# An antibody against a glutaredoxin-related protein

The surface this antibody covers is a patchwork of loops, helices and a little strand, mixing exposed backbone and polar side chains with hydrophobic spots. It belongs to a glutaredoxin-related protein from the candidate phyla of bacteria.

Target sequence: MMRVIIYTTPTCRSCGVAKQFLAERGVGFTEYDISKDQKKMVELVSRTGRASVPIIEIDGDFIVGFDKHRLAKKLGLL

Starting antibody Fv: VH: EVQLVESGGGLVQPGGSLRLSCAASGFTLSEYDMSWVRQAPGKGLEWVSVISLSGDTGYADSVKGRFTISRHNSKNTLYLQMNSLRAEDTAVYYCAREAALRYVWGQGTTVTVSS VL: DIVMTQSPSFLSASVGDRVTITCRASQGIYVNFVAWYQQKPGKAPKLLIYANDKLQSGVPSRFSGSGSGTEFTLTISSLQPEDFATYYCQQPSPFLTSTFGQGTKLEIK

Backbone model:
Amino acid sequence: MMRVIIYTTPTCRSCGVAKQFLAERGVGFTEYDISKDQKKMVELVSRTGRASVPIIEIDGDFIVGFDKHRLAKKLGLL
Amino acid sequence: EVQLVESGGGLVQPGGSLRLSCAASGFTLSEYDMSWVRQAPGKGLEWVSVISLSGDTGYADSVKGRFTISRHNSKNTLYLQMNSLRAEDTAVYYCAREAALRYVWGQGTTVTVSS
Amino acid sequence: DIVMTQSPSFLSASVGDRVTITCRASQGIYVNFVAWYQQKPGKAPKLLIYANDKLQSGVPSRFSGSGSGTEFTLTISSLQPEDFATYYCQQPSPFLTSTFGQGTKLEIK
């Protein structure tokens, strides 16, 4: 079972779309609200070079933003 | 080479509308957060709006409800629809791409709101 | 939400001087990845420093950045004639917002 974490904020509309995409395909995930954790946000920006959510971590690999095709490929659904 | 070229500025009466365009080349626009930043004559830089790579949008309070940021991915073009224009919207408008914690800027297009 | 305050707003200096410009972030700032821009009349801003202290390619080494927490500085170690411009600090937009400092106009004495 792959470890999937989605990093979100409360105001992120595309984060909701990403969560729905995962849920519809039976993919379990942990949601992490980074709006309450400045240290984690700084860490993520340093690792990815981008400040935009959602950020999706799959077994330690980061996908910045929501891209259905790239996400499906990483999850082995293609 | 990364380039951003703005267009669509001009003279418009108060209450009028304009649509600004920013044609991007050398990169795929939808892979980056894209912003509009403006500068009134003799004034500093004022952030106006952003569209994230995932399509979420944000606006400065001074323009919320009047301006709409959008993009057309197959045309690699960013837009700013400006409605209900006011004299204080007079400015040079810049398109900007955020990558690696820094902005890349276009040349700007001038909007003048005057009777 | 986030306010970036620069000081001084205006600075008069001579060629060869060491110049320091300060930018202070309000308590609402989420990340400390400050950028510094130079702008000359009629031109788009030009990036000098990103991520607090990283020099952009092609920018002279007399420019440097530093800072942490809520206070950040841009330093020009030996002012050159082409350095007379307006300087802005900026926090990039991590949450669909961004702000610029009010600017510092640097003029020749």

HC and LC denote the antibody's heavy and light chains, each numbered sequentially. Every structure here is predicted, and every verdict on binding is computed from those models, not measured.

At the start, the HC meets the target around R13, S14, R50, S52 and F66, while the LC lies against S35, Q38 and V42. Each variant is built on, and compared with, the best design so far, called the current lead.

## CDR-H2 beside the target's backbone

What does HC S54V do in CDR-H2?

Result: predicted binding is far weaker. HC S54 hydrogen-bonds to the backbone of target F66, and with valine the model finds no convincing placement for the antibody. Valine is branched and has no hydroxyl, so the lost bond, crowding or both may be responsible.

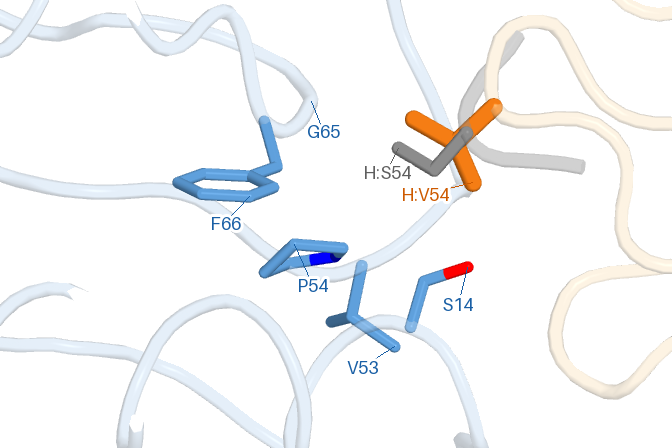
HC S54V near target S14, G65 and F66, with the old side chain gray, the new one orange and target residues blue. Here and below, any dashes link polar atoms that lie close in one sampled model; the text counts only contacts that most of the models share.

## The light-chain loops

How does LC P94L fare in CDR-L3?

Result: it is predicted to be tolerated, ranking about level. Proline only grazes target M41 and A51, whereas leucine rests against both. The extra hydrophobic contact brings no clear gain, and the starting design remains the current lead.

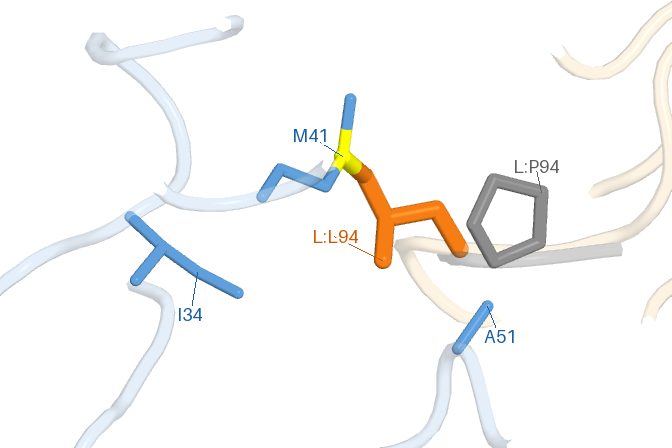
LC P94L with target I34, M41 and A51.

What happens with LC I29E+S93V, spanning CDR-L1 and CDR-L3?

Result: the modelled interface improves greatly, and this variant becomes the current lead. The backbone of LC I29 bonded to target Q38; glutamate instead brushes target K36, whose positive charge may suit it. LC position 93 has no consistent target contact before or after.

Nearby, LC Y30 now leans on target P10, and LC V31 gains contact with target K36 and a backbone-to-backbone hydrogen bond with target S35. HC L53 leaves target G65. CDR-L1 seems better seated, but neither mutation can be credited alone.

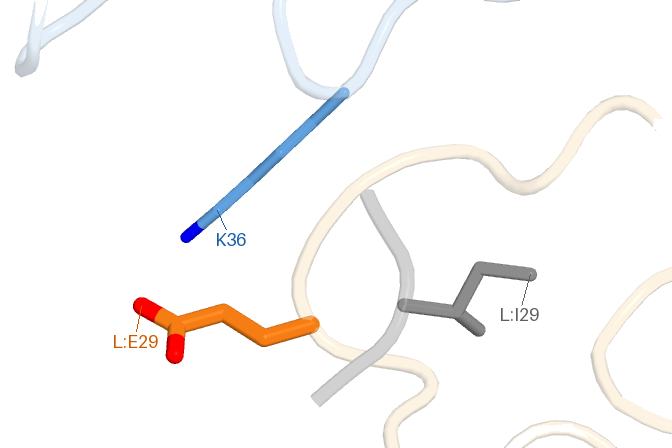
LC I29E beside target K36, with the old antibody superposed on the new pose.

What does an aromatic ring bring in LC P94Y?

Result: the variant ranks far worse. Proline just touches target A51, while tyrosine presses on both M41 and A51. HC L53 picks up target G65 and LC F33 picks up target V45, but HC L53, D56 and L101 lose their packing with target S52, R13 and A51, respectively. The ring may make room by shifting the heavy chain.

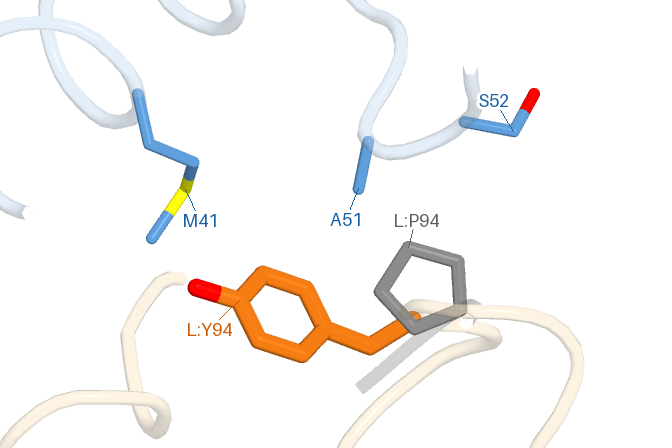
LC P94Y with target M41, A51 and S52.

And the same ring further along CDR-L3, as LC L96Y?

Result: the ranking is essentially unchanged. Leucine skims target T11 and tyrosine makes no lasting contact, so this position probably contributes little. The current lead stays.

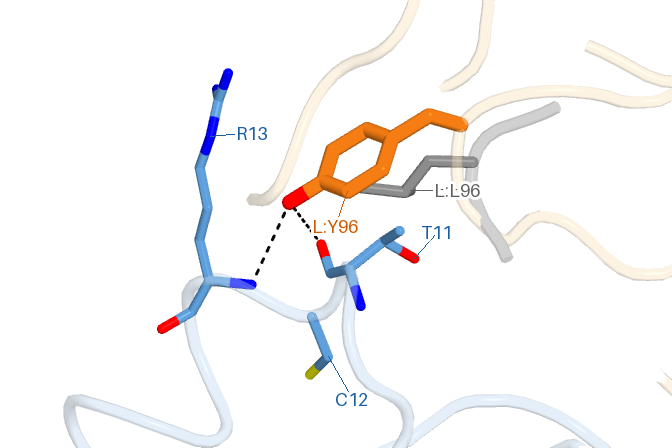
LC L96Y near target T11, C12 and R13.

## Around target G49, S35 and R50

What follows from HC A100L in CDR-H3?

Result: the modelled interaction gets much weaker. The backbone-to-backbone hydrogen bond to target G49 survives, and leucine adds packing there. However, HC L53 loses target S52, and LC Y30 loses target P10 and K36. Where backbones approach so closely, a larger side chain may nudge the whole antibody.

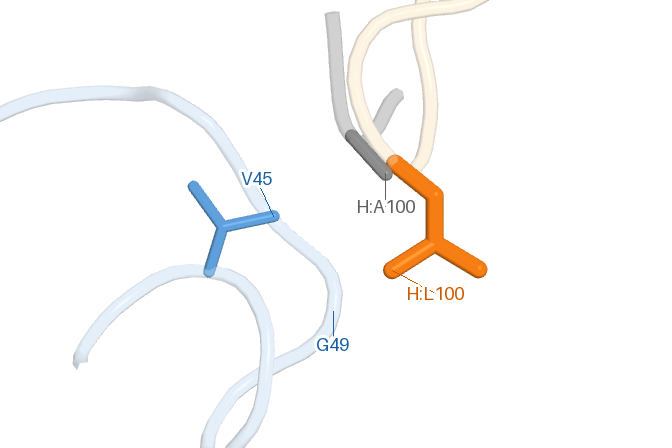
HC A100L with target V45 and G49.

How does CDR-L1 respond to LC V31Q?

Result: this mutation is predicted to be very damaging. Valine nestles along target S35, K36, D37 and Q38, with its backbone bonded to that of S35. Glutamine retains only the Q38 contact, and LC Y30 loses target P10. A compact nonpolar side chain seems to seat this loop better than a long polar one.

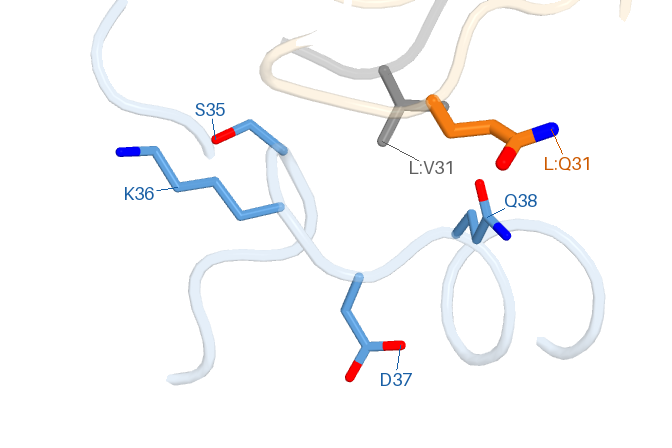
LC V31Q along target S35, K36, D37 and Q38.

What about HC Y32Q in CDR-H1?

Result: the modelled interface deteriorates sharply. Tyrosine lies against target R50, which glutamine hardly reaches. HC L53 also loses target S52, although LC E29 moves closer to target K36. An aromatic face is a good partner for arginine's flat, charged end, and its removal is a likely cause.

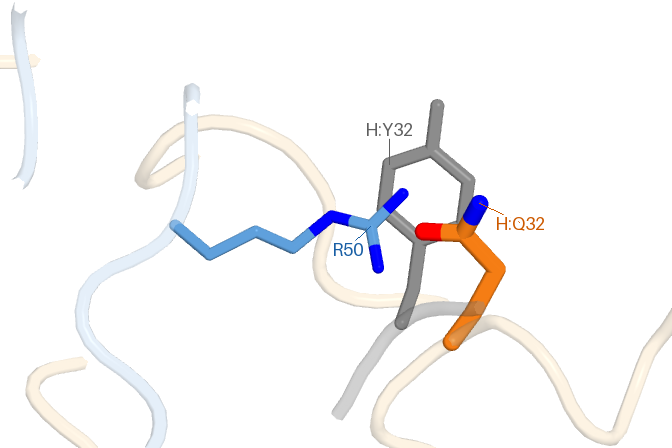
HC Y32Q beside target R50.

## The length of CDR-H2

What is the effect of adding a charge with HC S52D?

Result: predicted binding is much weaker. The antibody's serine lightly touches the target's own S52, and aspartate grazes target V53 instead. LC E29 gains packing on target K36, but HC L53 loses target S52, LC F33 loses target Q38, and the backbone of LC F95 no longer bonds to target T11. The site may have little room for a larger, charged group.

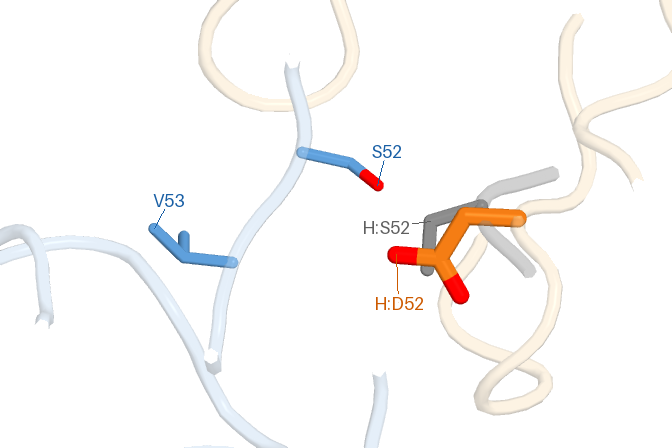
HC S52D near target S52 and V53.

And of removing a charge with HC D56S?

Result: the variant ranks far below the current lead, with no reliable binding pose. Aspartate sits against target R13 and S14, hydrogen-bonding to their backbone and to the S14 side chain. Serine is shorter and neutral, so it probably cannot replace a carboxylate there.

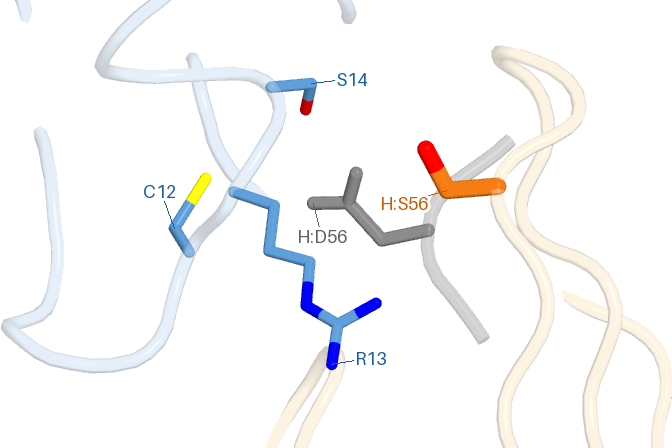
HC D56S with target C12, R13 and S14.

How does a long, flexible side chain fare in HC S54R?

Result: it is predicted to be highly damaging, and the pose becomes uncertain. Arginine can donate hydrogen bonds, but its length seems ill suited to serine's close approach to the backbone of target F66.

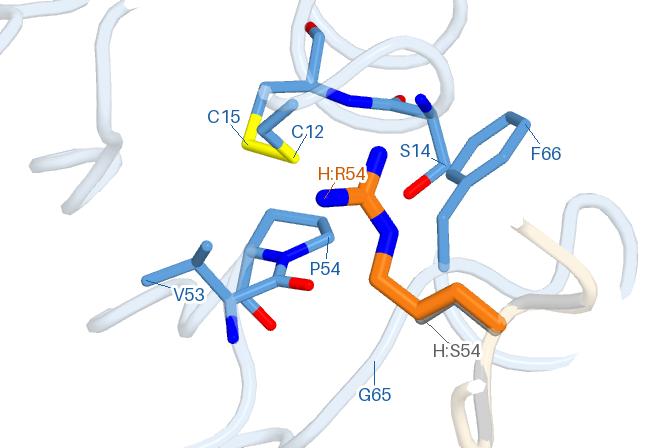
HC S54R near target S14, P54 and F66, with the variant superposed on the earlier design's pose.

## CDR-L3 and CDR-H2 revisited

What does LC P94L do now, alongside LC E29 and V93?

Result: this time it ranks worse. Leucine trades proline's light touch on target A51 for packing on target M41. HC L53 shifts from target S52 to G65, and LC Y30 loses target P10 and K36. A mutation tolerated in one design can cost something in another, perhaps here by disturbing the newer CDR-L1 contacts.

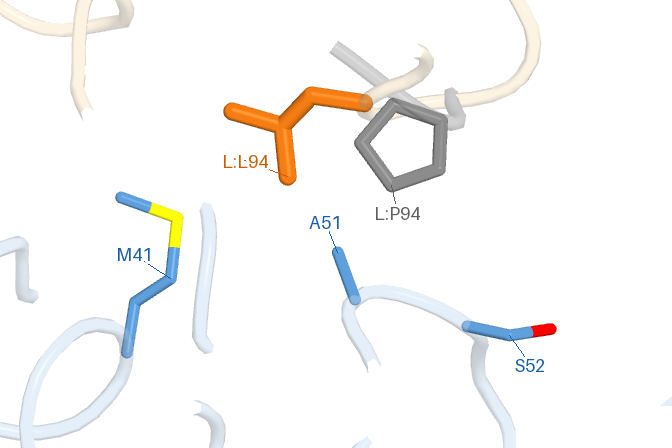
LC P94L with target M41, A51 and S52.

What happens when the hydroxyl sits on a ring, in HC S54Y?

Result: predicted binding is far weaker, again without a trustworthy pose. Tyrosine carries its hydroxyl much farther out than the serine that bonds to target F66. Taken with valine and arginine, this suggests the site needs both small size and a short-reach hydrogen bond.

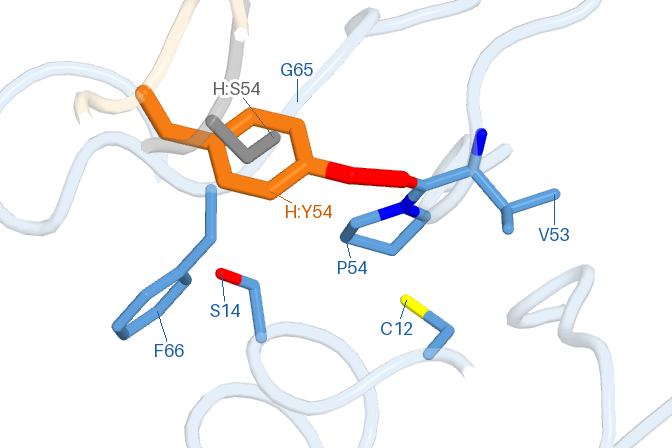
HC S54Y near target S14, P54, G65 and F66.

What comes of LC P92Q in CDR-L3?

Result: the modelled interaction gets stronger, making this the current lead. Neither residue has a steady contact with the target, and the backbone bond from LC F95 to target T11 is lost. The contacts do not explain the gain, though replacing a rigid proline may let the loop settle differently.

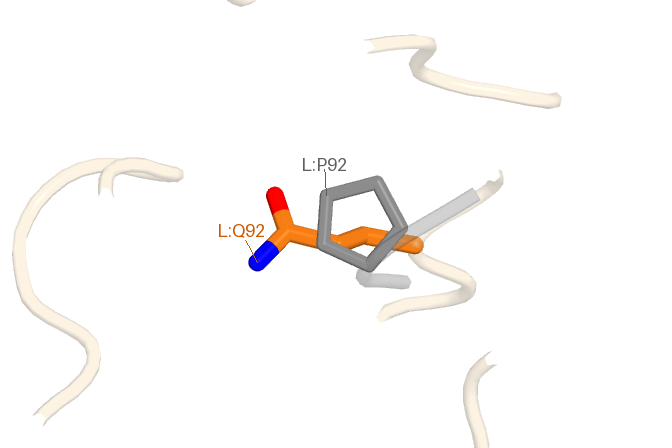
LC P92Q, with no target residue close enough to draw.

## Paired mutations in the binding loops

How does HC S52L+LC E29L fare?

Result: it ranks far worse, and no dependable pose emerges. In the current lead, HC S52 grazes target S52 and LC E29 rests on target K36. Leucine could crowd the first site, and it removes a complementary charge from the second. The two effects cannot be separated.

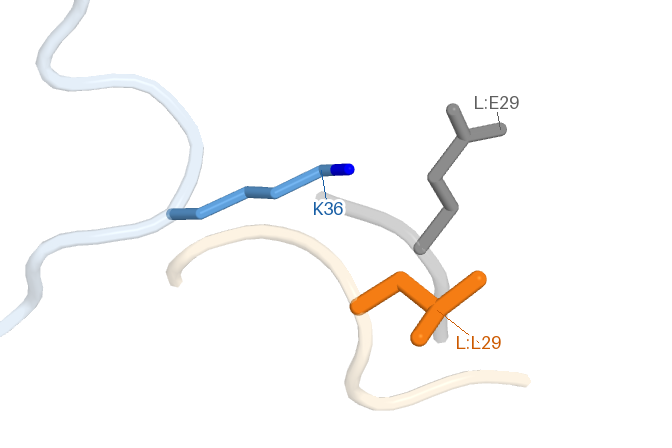
LC E29L beside target K36.

What does LC Q92P+V93H do?

Result: the modelled interface deteriorates, so the current lead stands. Neither position holds a contact with the target before or after, and HC D56 even gains a bond to the backbone of target R13. Restoring proline undoes an advantageous mutation, which might explain the drop, leaving histidine's own effect unknown.

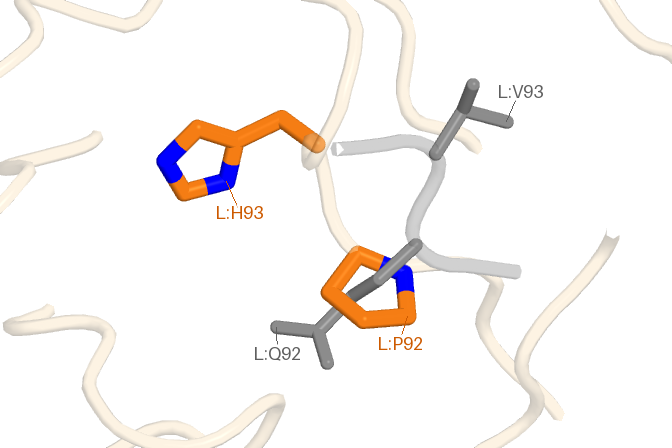
LC Q92P+V93H, with the old antibody superposed on the new pose and no target residue close enough to draw.

## What this target wants

The best design overall carries LC I29E+P92Q+S93V. It ranks far better than the start, and its interface is predicted with confidence.

Final sequence: VH: EVQLVESGGGLVQPGGSLRLSCAASGFTLSEYDMSWVRQAPGKGLEWVSVISLSGDTGYADSVKGRFTISRHNSKNTLYLQMNSLRAEDTAVYYCAREAALRYVWGQGTTVTVSS VL: DIVMTQSPSFLSASVGDRVTITCRASQGEYVNFVAWYQQKPGKAPKLLIYANDKLQSGVPSRFSGSGSGTEFTLTISSLQPEDFATYYCQQQVPFLTSTFGQGTKLEIK

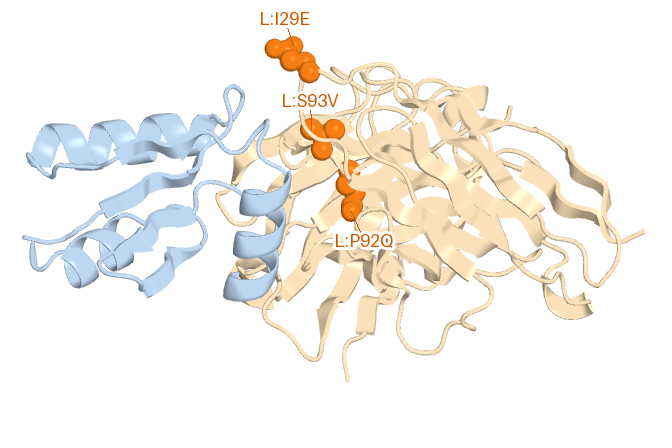
The final complex, with the target pale blue, the antibody pale orange and side chains that differ from the start as orange spheres.

On the heavy chain, the predictions favor a small hydrogen-bonding serine at HC 54 for the backbone of target F66, a carboxylate at HC 56 for target R13 and S14, and an aromatic ring at HC 32 for target R50. HC S52 and A100 are best kept small. HC E31, D33, L53 and L101 also contact the target, but were not varied.

On the light chain, they favor compact LC V31 along target S35 to Q38, supported by LC Y30, F33 and F95, which were also left unchanged. LC E29, beside target K36, is favored in combination with LC V93, and glutamine is preferred to proline at LC 92.

The predictions argue against enlarging HC 52, 54 or 100, removing the HC 56 carboxylate, or putting glutamine at HC 32 or LC 31. Bulk at LC 94 is neutral at best: here, a closer local contact often comes with lost contacts elsewhere.